# Nanobody edits at the surface of an actinomycete carrier domain

The target is a carrier domain-containing protein from Actinomycetes, and the sequence shown may be a single domain of it. The binding site joins a hydrophobic helical patch, edged with basic residues, to an acidic loop.

Target sequence: MSDDVISTVTGIVAGEFGLPAADIGPDVDLGSLEGADSVKVLRAVAKIERTYDIELEDDQVFGLKTVRDAATLVVATLAEKEPSGGGR

Starting nanobody (VHH): QVQLVESGGGLVQPGGSLRLSCAASGFFFLIRTMTWVRQAPGKGPEWIATIDFDGDLAYDDSTKGRFTISRDNAKNTLYLQMTSLKPEDTALYYCAKLVRNSGDLKSLNYDYRGPGTQVTVSS

Co-folded model of the target and the binder:
Amino acid sequence: MSDDVISTVTGIVAGEFGLPAADIGPDVDLGSLEGADSVKVLRAVAKIERTYDIELEDDQVFGLKTVRDAATLVVATLAEKEPSGGGR
Amino acid sequence: QVQLVESGGGLVQPGGSLRLSCAASGFFFLIRTMTWVRQAPGKGPEWIATIDFDGDLAYDDSTKGRFTISRDNAKNTLYLQMTSLKPEDTALYYCAKLVRNSGDLKSLNYDYRGPGTQVTVSS
Repeated sequence: MSDDVISTVTGIVAGEFGLPAADIGPDVDLGSLEGADSVKVLRAVAKIERTYDIELEDDQVFGLKTVRDAATLVVATLAEKEPSGGGR
Repeated sequence: QVQLVESGGGLVQPGGSLRLSCAASGFFFLIRTMTWVRQAPGKGPEWIATIDFDGDLAYDDSTKGRFTISRDNAKNTLYLQMTSLKPEDTALYYCAKLVRNSGDLKSLNYDYRGPGTQVTVSS
């Protein structure tokens, strides 16, 4: 797992939750954070998707609990993405 | 299952106005990039306008200033406000969900679209 991905995802989540990034450990349940709600999580996911130019499936998004979960999905999705044009 | 259903089309005189609606269900509308596309008889699809989850907008030059895209996330509904309508605006108008939340607002790469609502501008 790239520390750069975890750091980037942490920053995005922190921004949406209005919390310091230092308060969001990678294994902390996002639902346990101060002011947590599904809108903040969904908006964070959308910013993550835009940052990495990927699309996460809605059922994958629904199951996210931690920053590490999100970072894992980003890395896996990037690995499946074909960098050259022409593939599907 | 994803569903997109457009409404609000009809017959209108040149210079008139219409508001199209697109009711969405079966996906997280709040975080998806949505677009309006039109297709006139005998022509290929023509991109009109796109709105992303953050409210960033793009418009085709031919309708810029006359058409306004908007969304109501609480109602899972996309809108197209059309003013100063011209006969060349006559087309089937449909909404679509783009495949990615990338920065390419002018993309026609969508995975779902609605059946469309007919707009006819005739004197």

All structures and effects on binding described here are computed predictions, not measurements. Residues are numbered sequentially along each chain, without an antibody numbering scheme.

In the starting design, binder F28, L30 and I31 of CDR1 cover target V39, L42, A46 and V61, while binder R32 forms salt bridges with target E49 and D58. In CDR2, D52 and D54 pair with target arginines and F53 rests against the helix. CDR3 meets the acidic loop through K97 and R100. This design is the initial running best, and each candidate is made from and compared with the running best at that point.

## F28N

F28N is predicted to diminish binding and is not kept. Binder F28 lies against target L42, D58 and V61, with a backbone hydrogen bond to D58. The candidate cannot be placed reliably, so its contacts are unknown, but a small polar amide is probably poor cover for this largely hydrophobic patch.

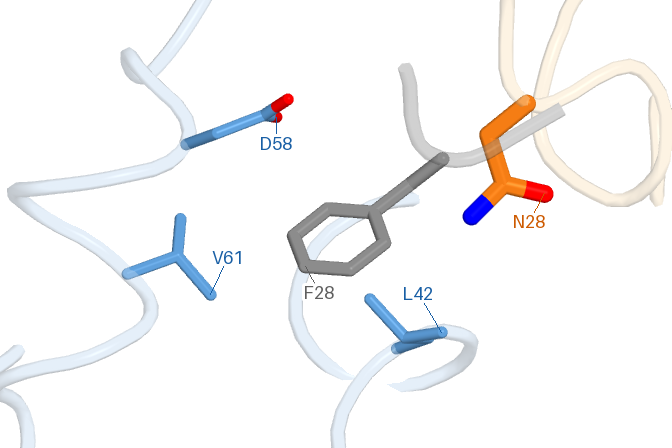
F28N beside target L42, D58 and V61, with the old side chain in gray, the new one in orange and target residues in blue. These views use one predicted model apiece and draw its polar contacts as dashes; the description keeps to bonds found in a majority of the models.

## R100G

R100G, in CDR3, is predicted to boost binding and becomes the running best. Binder R100 forms a salt bridge with target D53 but sits near the like charge of target K81. Glycine removes both interactions and keeps the backbone hydrogen bond to target E55. Target R50 gains packing and a backbone hydrogen bond from binder N101 while losing its salt bridge to binder D54. Relief of repulsion or resettling of the loop may explain the gain.

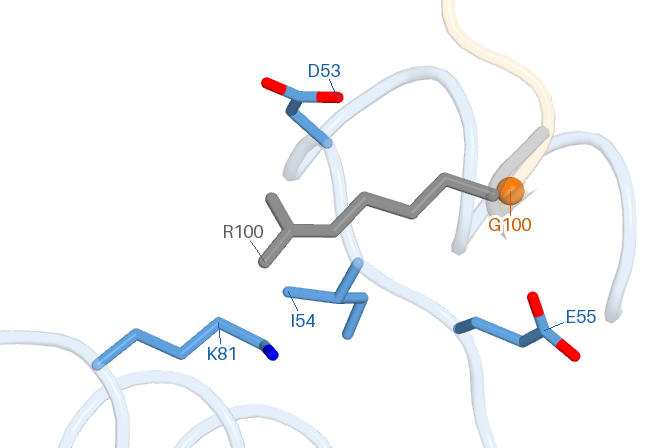
R100G with target D53, I54, E55 and K81.

## F28I

With F28I, the prediction is a boost in binding, and the edit is carried forward alongside R100G. Binder I28 keeps the packing against target L42, D58 and V61, adds F62, and makes a backbone hydrogen bond to D58. The branched aliphatic side chain appears to fit this patch better than a flat ring, while supplying the nonpolar surface that asparagine lacks.

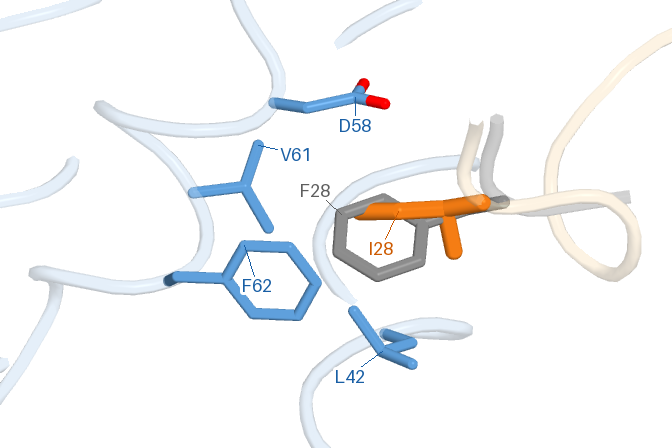
F28I against target L42, D58, V61 and F62.

## I28F + R32K

Together, I28F + R32K are predicted to diminish binding, so the running best stands. Binder F28 gives up the contact with target F62. Binder K32 retains the salt bridge to target D58 but loses arginine's bridge to E49, packing on E55 and hydrogen bond to the L56 backbone. The reversion undoes a favorable edit, and lysine's single amine probably adds to the cost because it cannot span as many partners as a guanidinium group.

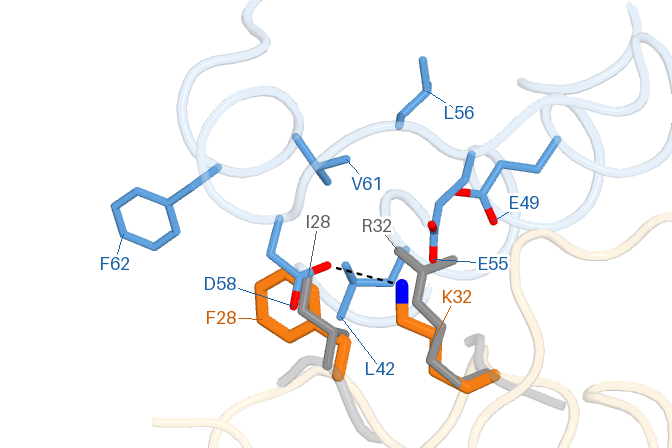
I28F + R32K among target L42, E49, E55, L56, D58, V61 and F62.

## F53Y + G100R

F53Y + G100R is predicted to diminish binding, and neither edit is kept. Binder Y53 stays on target A46 but exchanges K47 for R50. Binder R100 again pairs with target D53 near K81, and the backbone hydrogen bond to E55 disappears. Elsewhere, binder D54 switches from target R43 to R50, and binder N101 loses its backbone bond to R50. Either edit could be responsible.

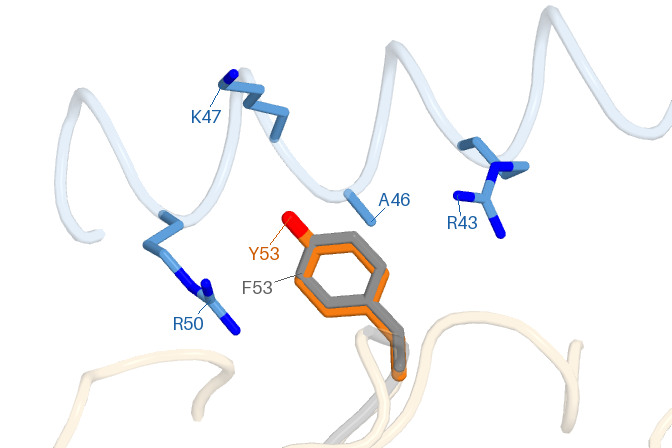
F53Y with target R43, A46, K47 and R50.

## L98K

Predicted binding diminishes with L98K, which is set aside. Leucine and lysine at this CDR3 position both only graze target E55, so the added charge finds no salt bridge. Binder F53 gains packing on target R50, but the contacts do not explain the loss.

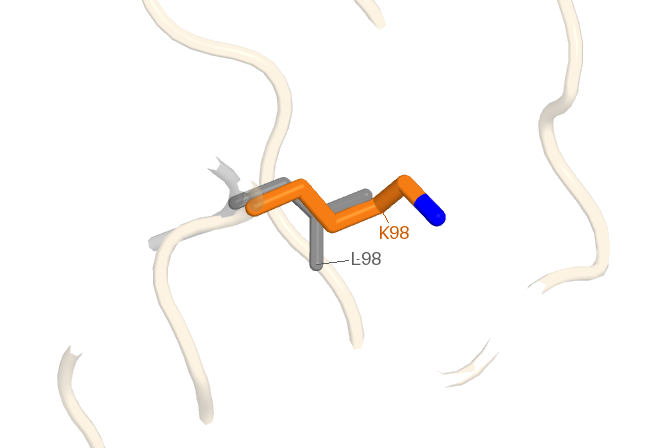
L98K, with no target residue close enough to be drawn.

## F27L

F27L leaves predicted binding about the same, and the running best keeps F27. Either side chain makes only glancing contact with target D58, which suggests that exchanging one hydrophobic residue for another matters little at this edge of CDR1.

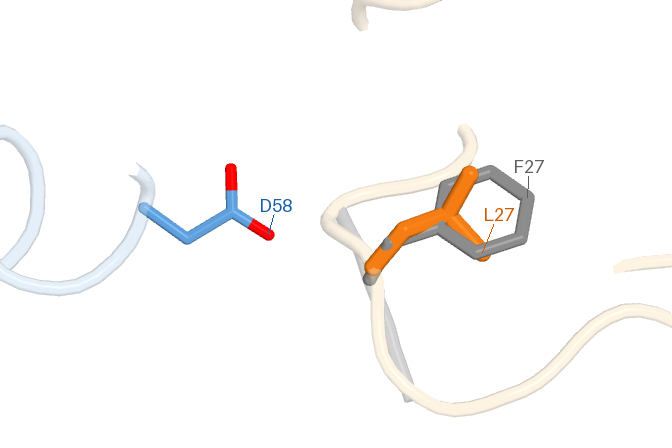
F27L near target D58.

## I31W + K97Q

The pair I31W + K97Q is predicted to diminish binding sharply and is dropped. In the running best, binder I31 sits against target L42 and A46, and binder K97 forms a salt bridge with target E55. No dependable arrangement emerges for the candidate. Tryptophan may crowd the helix, and glutamine removes a complementary charge, but the two effects cannot be separated.

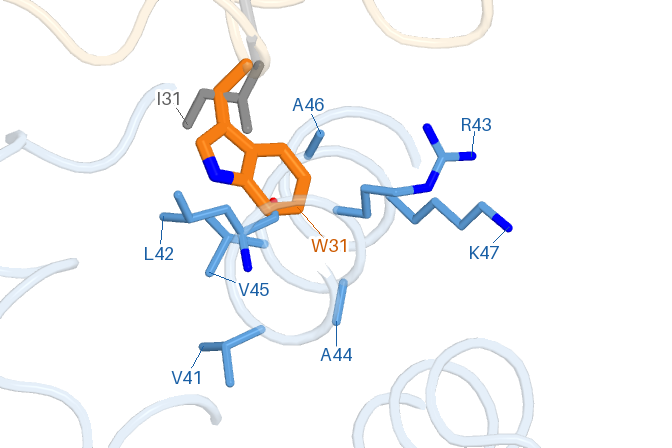
I31W laid onto the earlier design's pose, with target residues V41 through K47.

## I31Y

I31Y is predicted to diminish binding, leaving the running best unchanged. Binder Y31 keeps target L42 and A46, reaches V45 and forms a hydrogen bond with D58. However, binder I28 loses its packing on target V61, as does binder N101 on target R50. The larger ring seems to gain local contacts at the expense of the surrounding fit.

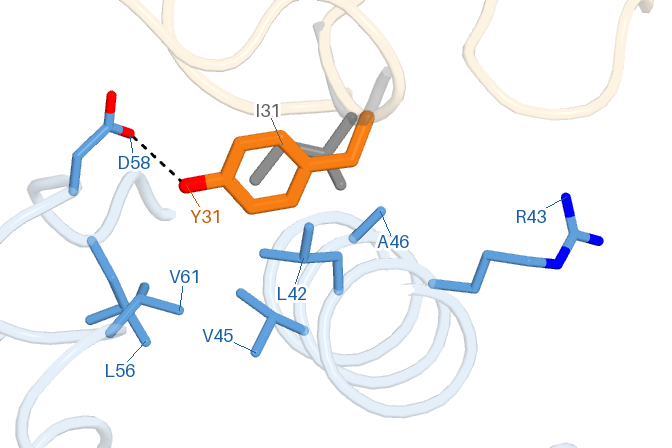
I31Y among target L42, V45, A46, D58 and V61.

## F27N + N101Y

For F27N + N101Y, predicted binding is greatly diminished, and both edits are discarded. Binder F27 only brushes target D58, whereas binder N101 hydrogen-bonds to target E49 and holds R50 through packing and a backbone bond. The candidate's placement is too uncertain to assign contacts. Tyrosine may not fit where the compact amide does, although a polar residue at position 27 could also unsettle CDR1.

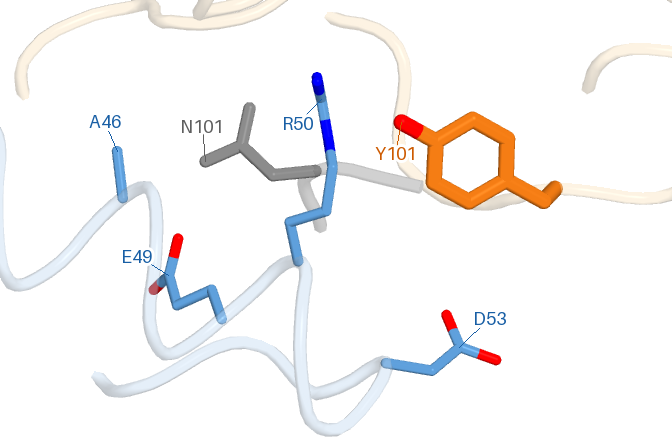
N101Y laid onto the earlier design's pose, with target A46, E49, R50 and D53.

## G100D

G100D is predicted to diminish binding by a wide margin and is not kept. The backbone hydrogen bond from binder G100 to target E55 is lost, and the new carboxylate lies close to target D53. Repulsion from the acidic loop is the likely cause, and added packing of binder F53 on target R50 does not offset it.

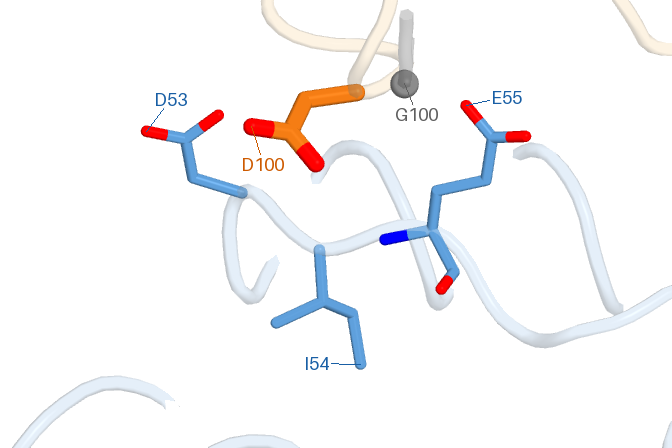
G100D beside target D53, I54 and E55.

## I31T

I31T diminishes predicted binding, so isoleucine stays. Binder T31 touches the same target residues, L42 and A46, so the contacts alone do not explain the result. A smaller side chain bearing a hydroxyl probably buries this nonpolar surface less effectively.

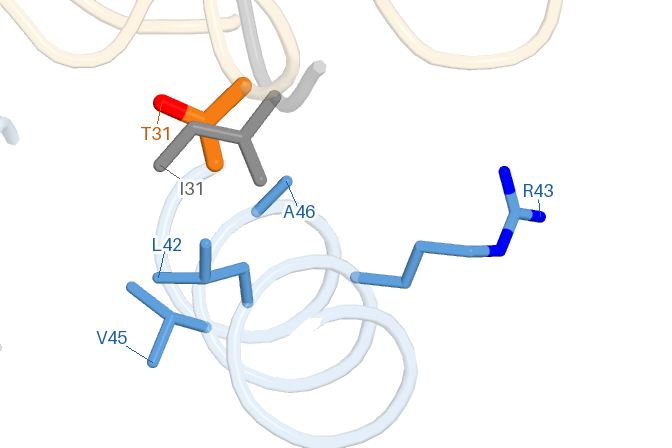
I31T against target L42, R43, V45 and A46.

## L30M + G100R

L30M + G100R is predicted to boost binding and becomes the running best, with I28 retained. Binder L30 touches only target L42, while the longer, flexible M30 also reaches V39. Binder R100 now lies along target E49, R50 and I54 and keeps the backbone hydrogen bond to E55, without its earlier approach to K81. Binder G103 gains a backbone bond to target D53. Binder F53 and D54 both engage target R50, the latter leaving R43, while binder N101 loses its hydrogen bonds to target E49 and R50.

Neither edit can be credited alone. The comparison with earlier candidates suggests that the value of arginine at position 100 depends on where its side chain settles.

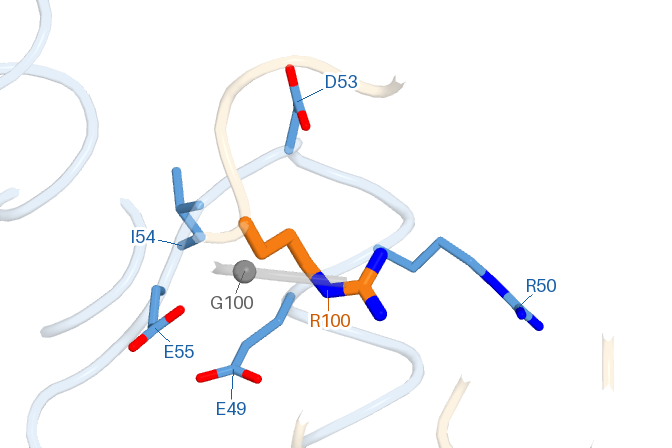
G100R with target E49, R50, D53, I54 and E55.

## R32N + D52Q

Combining R32N + D52Q is predicted to diminish binding severely, and the running best is retained. Binder R32 bridges target E49 and D58 and bonds to the L56 backbone, while binder D52 pairs with target R50. The candidate has no trustworthy modelled orientation. Neutral amides cannot replace these salt bridges, which plausibly explains the loss, though each edit's share is unknown.

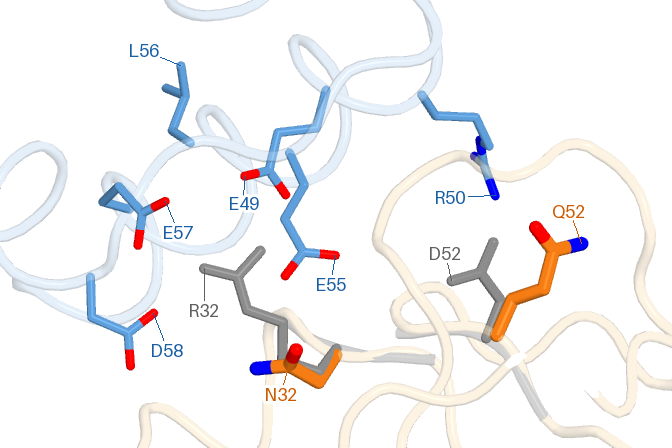
R32N + D52Q laid onto the earlier design's pose, with target E49, R50, E55, L56 and D58.

## R32H + R100E

Predicted binding diminishes steeply with R32H + R100E, which is not carried forward. The edits replace the binder arginines that flank target E49 and E55, and the resulting complex is too uncertain to interpret. Histidine, shorter and mostly neutral, is unlikely to bridge target E49 and D58. Glutamate may be repelled by the acidic loop, as inferred for G100D.

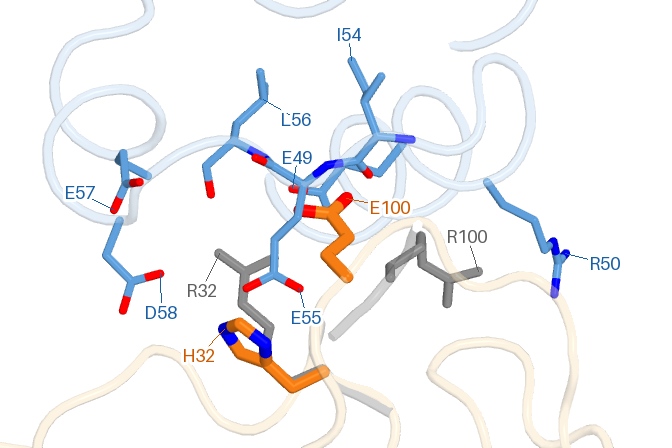
R32H + R100E laid onto the earlier design's pose, with target E49, R50, I54, E55, L56 and D58.

## D54S + G103R

D54S + G103R is predicted to diminish binding and is not kept. Binder S54 loses the salt bridge to target R50 and only skims R43. Binder R103 gives up glycine's backbone bond to target D53 and presses against the like-charged R50. Binder R100 also leaves target E49 and R50 for D53, near K81. Together, the edits appear to spoil the charge balance around target R50.

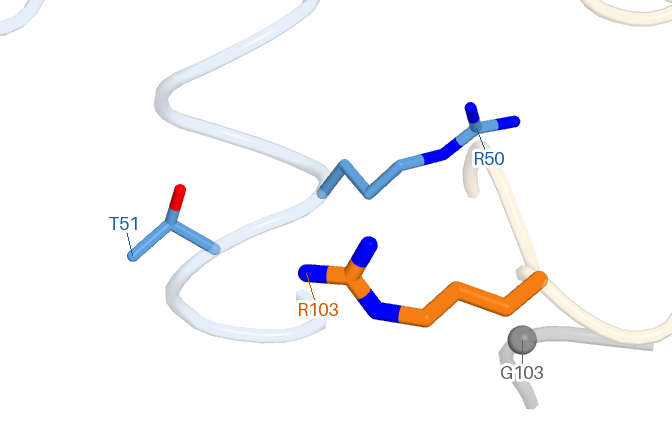
G103R near target R50 and T51, with the old binder laid onto the new pose.

## F28I + L30M

The best design overall comes from the L30M + G100R candidate. Because position 100 returns to arginine, it differs from the start only by F28I + L30M. It is predicted to bind far better than the starting design, and its interface is modelled with confidence.

Final sequence: QVQLVESGGGLVQPGGSLRLSCAASGFIFMIRTMTWVRQAPGKGPEWIATIDFDGDLAYDDSTKGRFTISRDNAKNTLYLQMTSLKPEDTALYYCAKLVRNSGDLKSLNYDYRGPGTQVTVSS

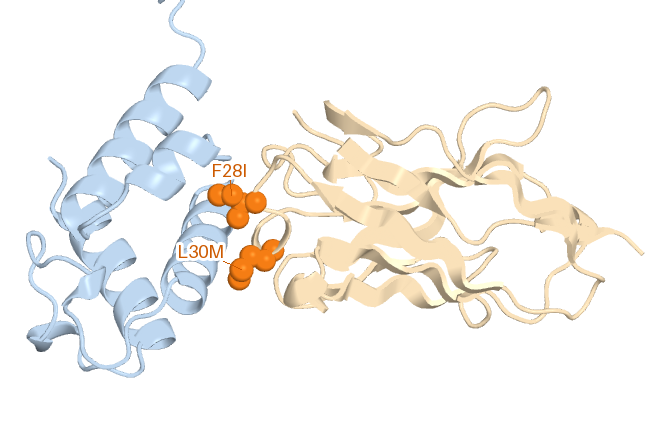
The whole final complex, with the target in pale blue, the binder in pale orange and the side chains changed by F28I + L30M as orange spheres.

## What this target wants from a binder

The predictions favor medium-sized, nonaromatic hydrophobic side chains in CDR1: binder I28 on target L42, V61 and F62, binder M30 on V39 and L42, and binder I31 on L42 and A46. Both polar and aromatic alternatives fare worse at positions 28 and 31, while the peripheral position 27 tolerates leucine.

Around this patch, they favor complementary charges. Binder R32 spans target E49 and D58, binder K97 meets target E55, and binder D52 and D54 pair with target R50, against which binder F53 also rests. The evidence for these residues comes from paired edits, so their individual weights are uncertain. Binder position 100 suits glycine, or an arginine that lies clear of target K81, in both cases with a backbone bond to target E55.

The predictions argue against acidic residues at binder position 100, lysine at 98, added positive charge against target R50, and removal of the charged anchors. They also disfavor bulk that gains local contacts while loosening the packing around it.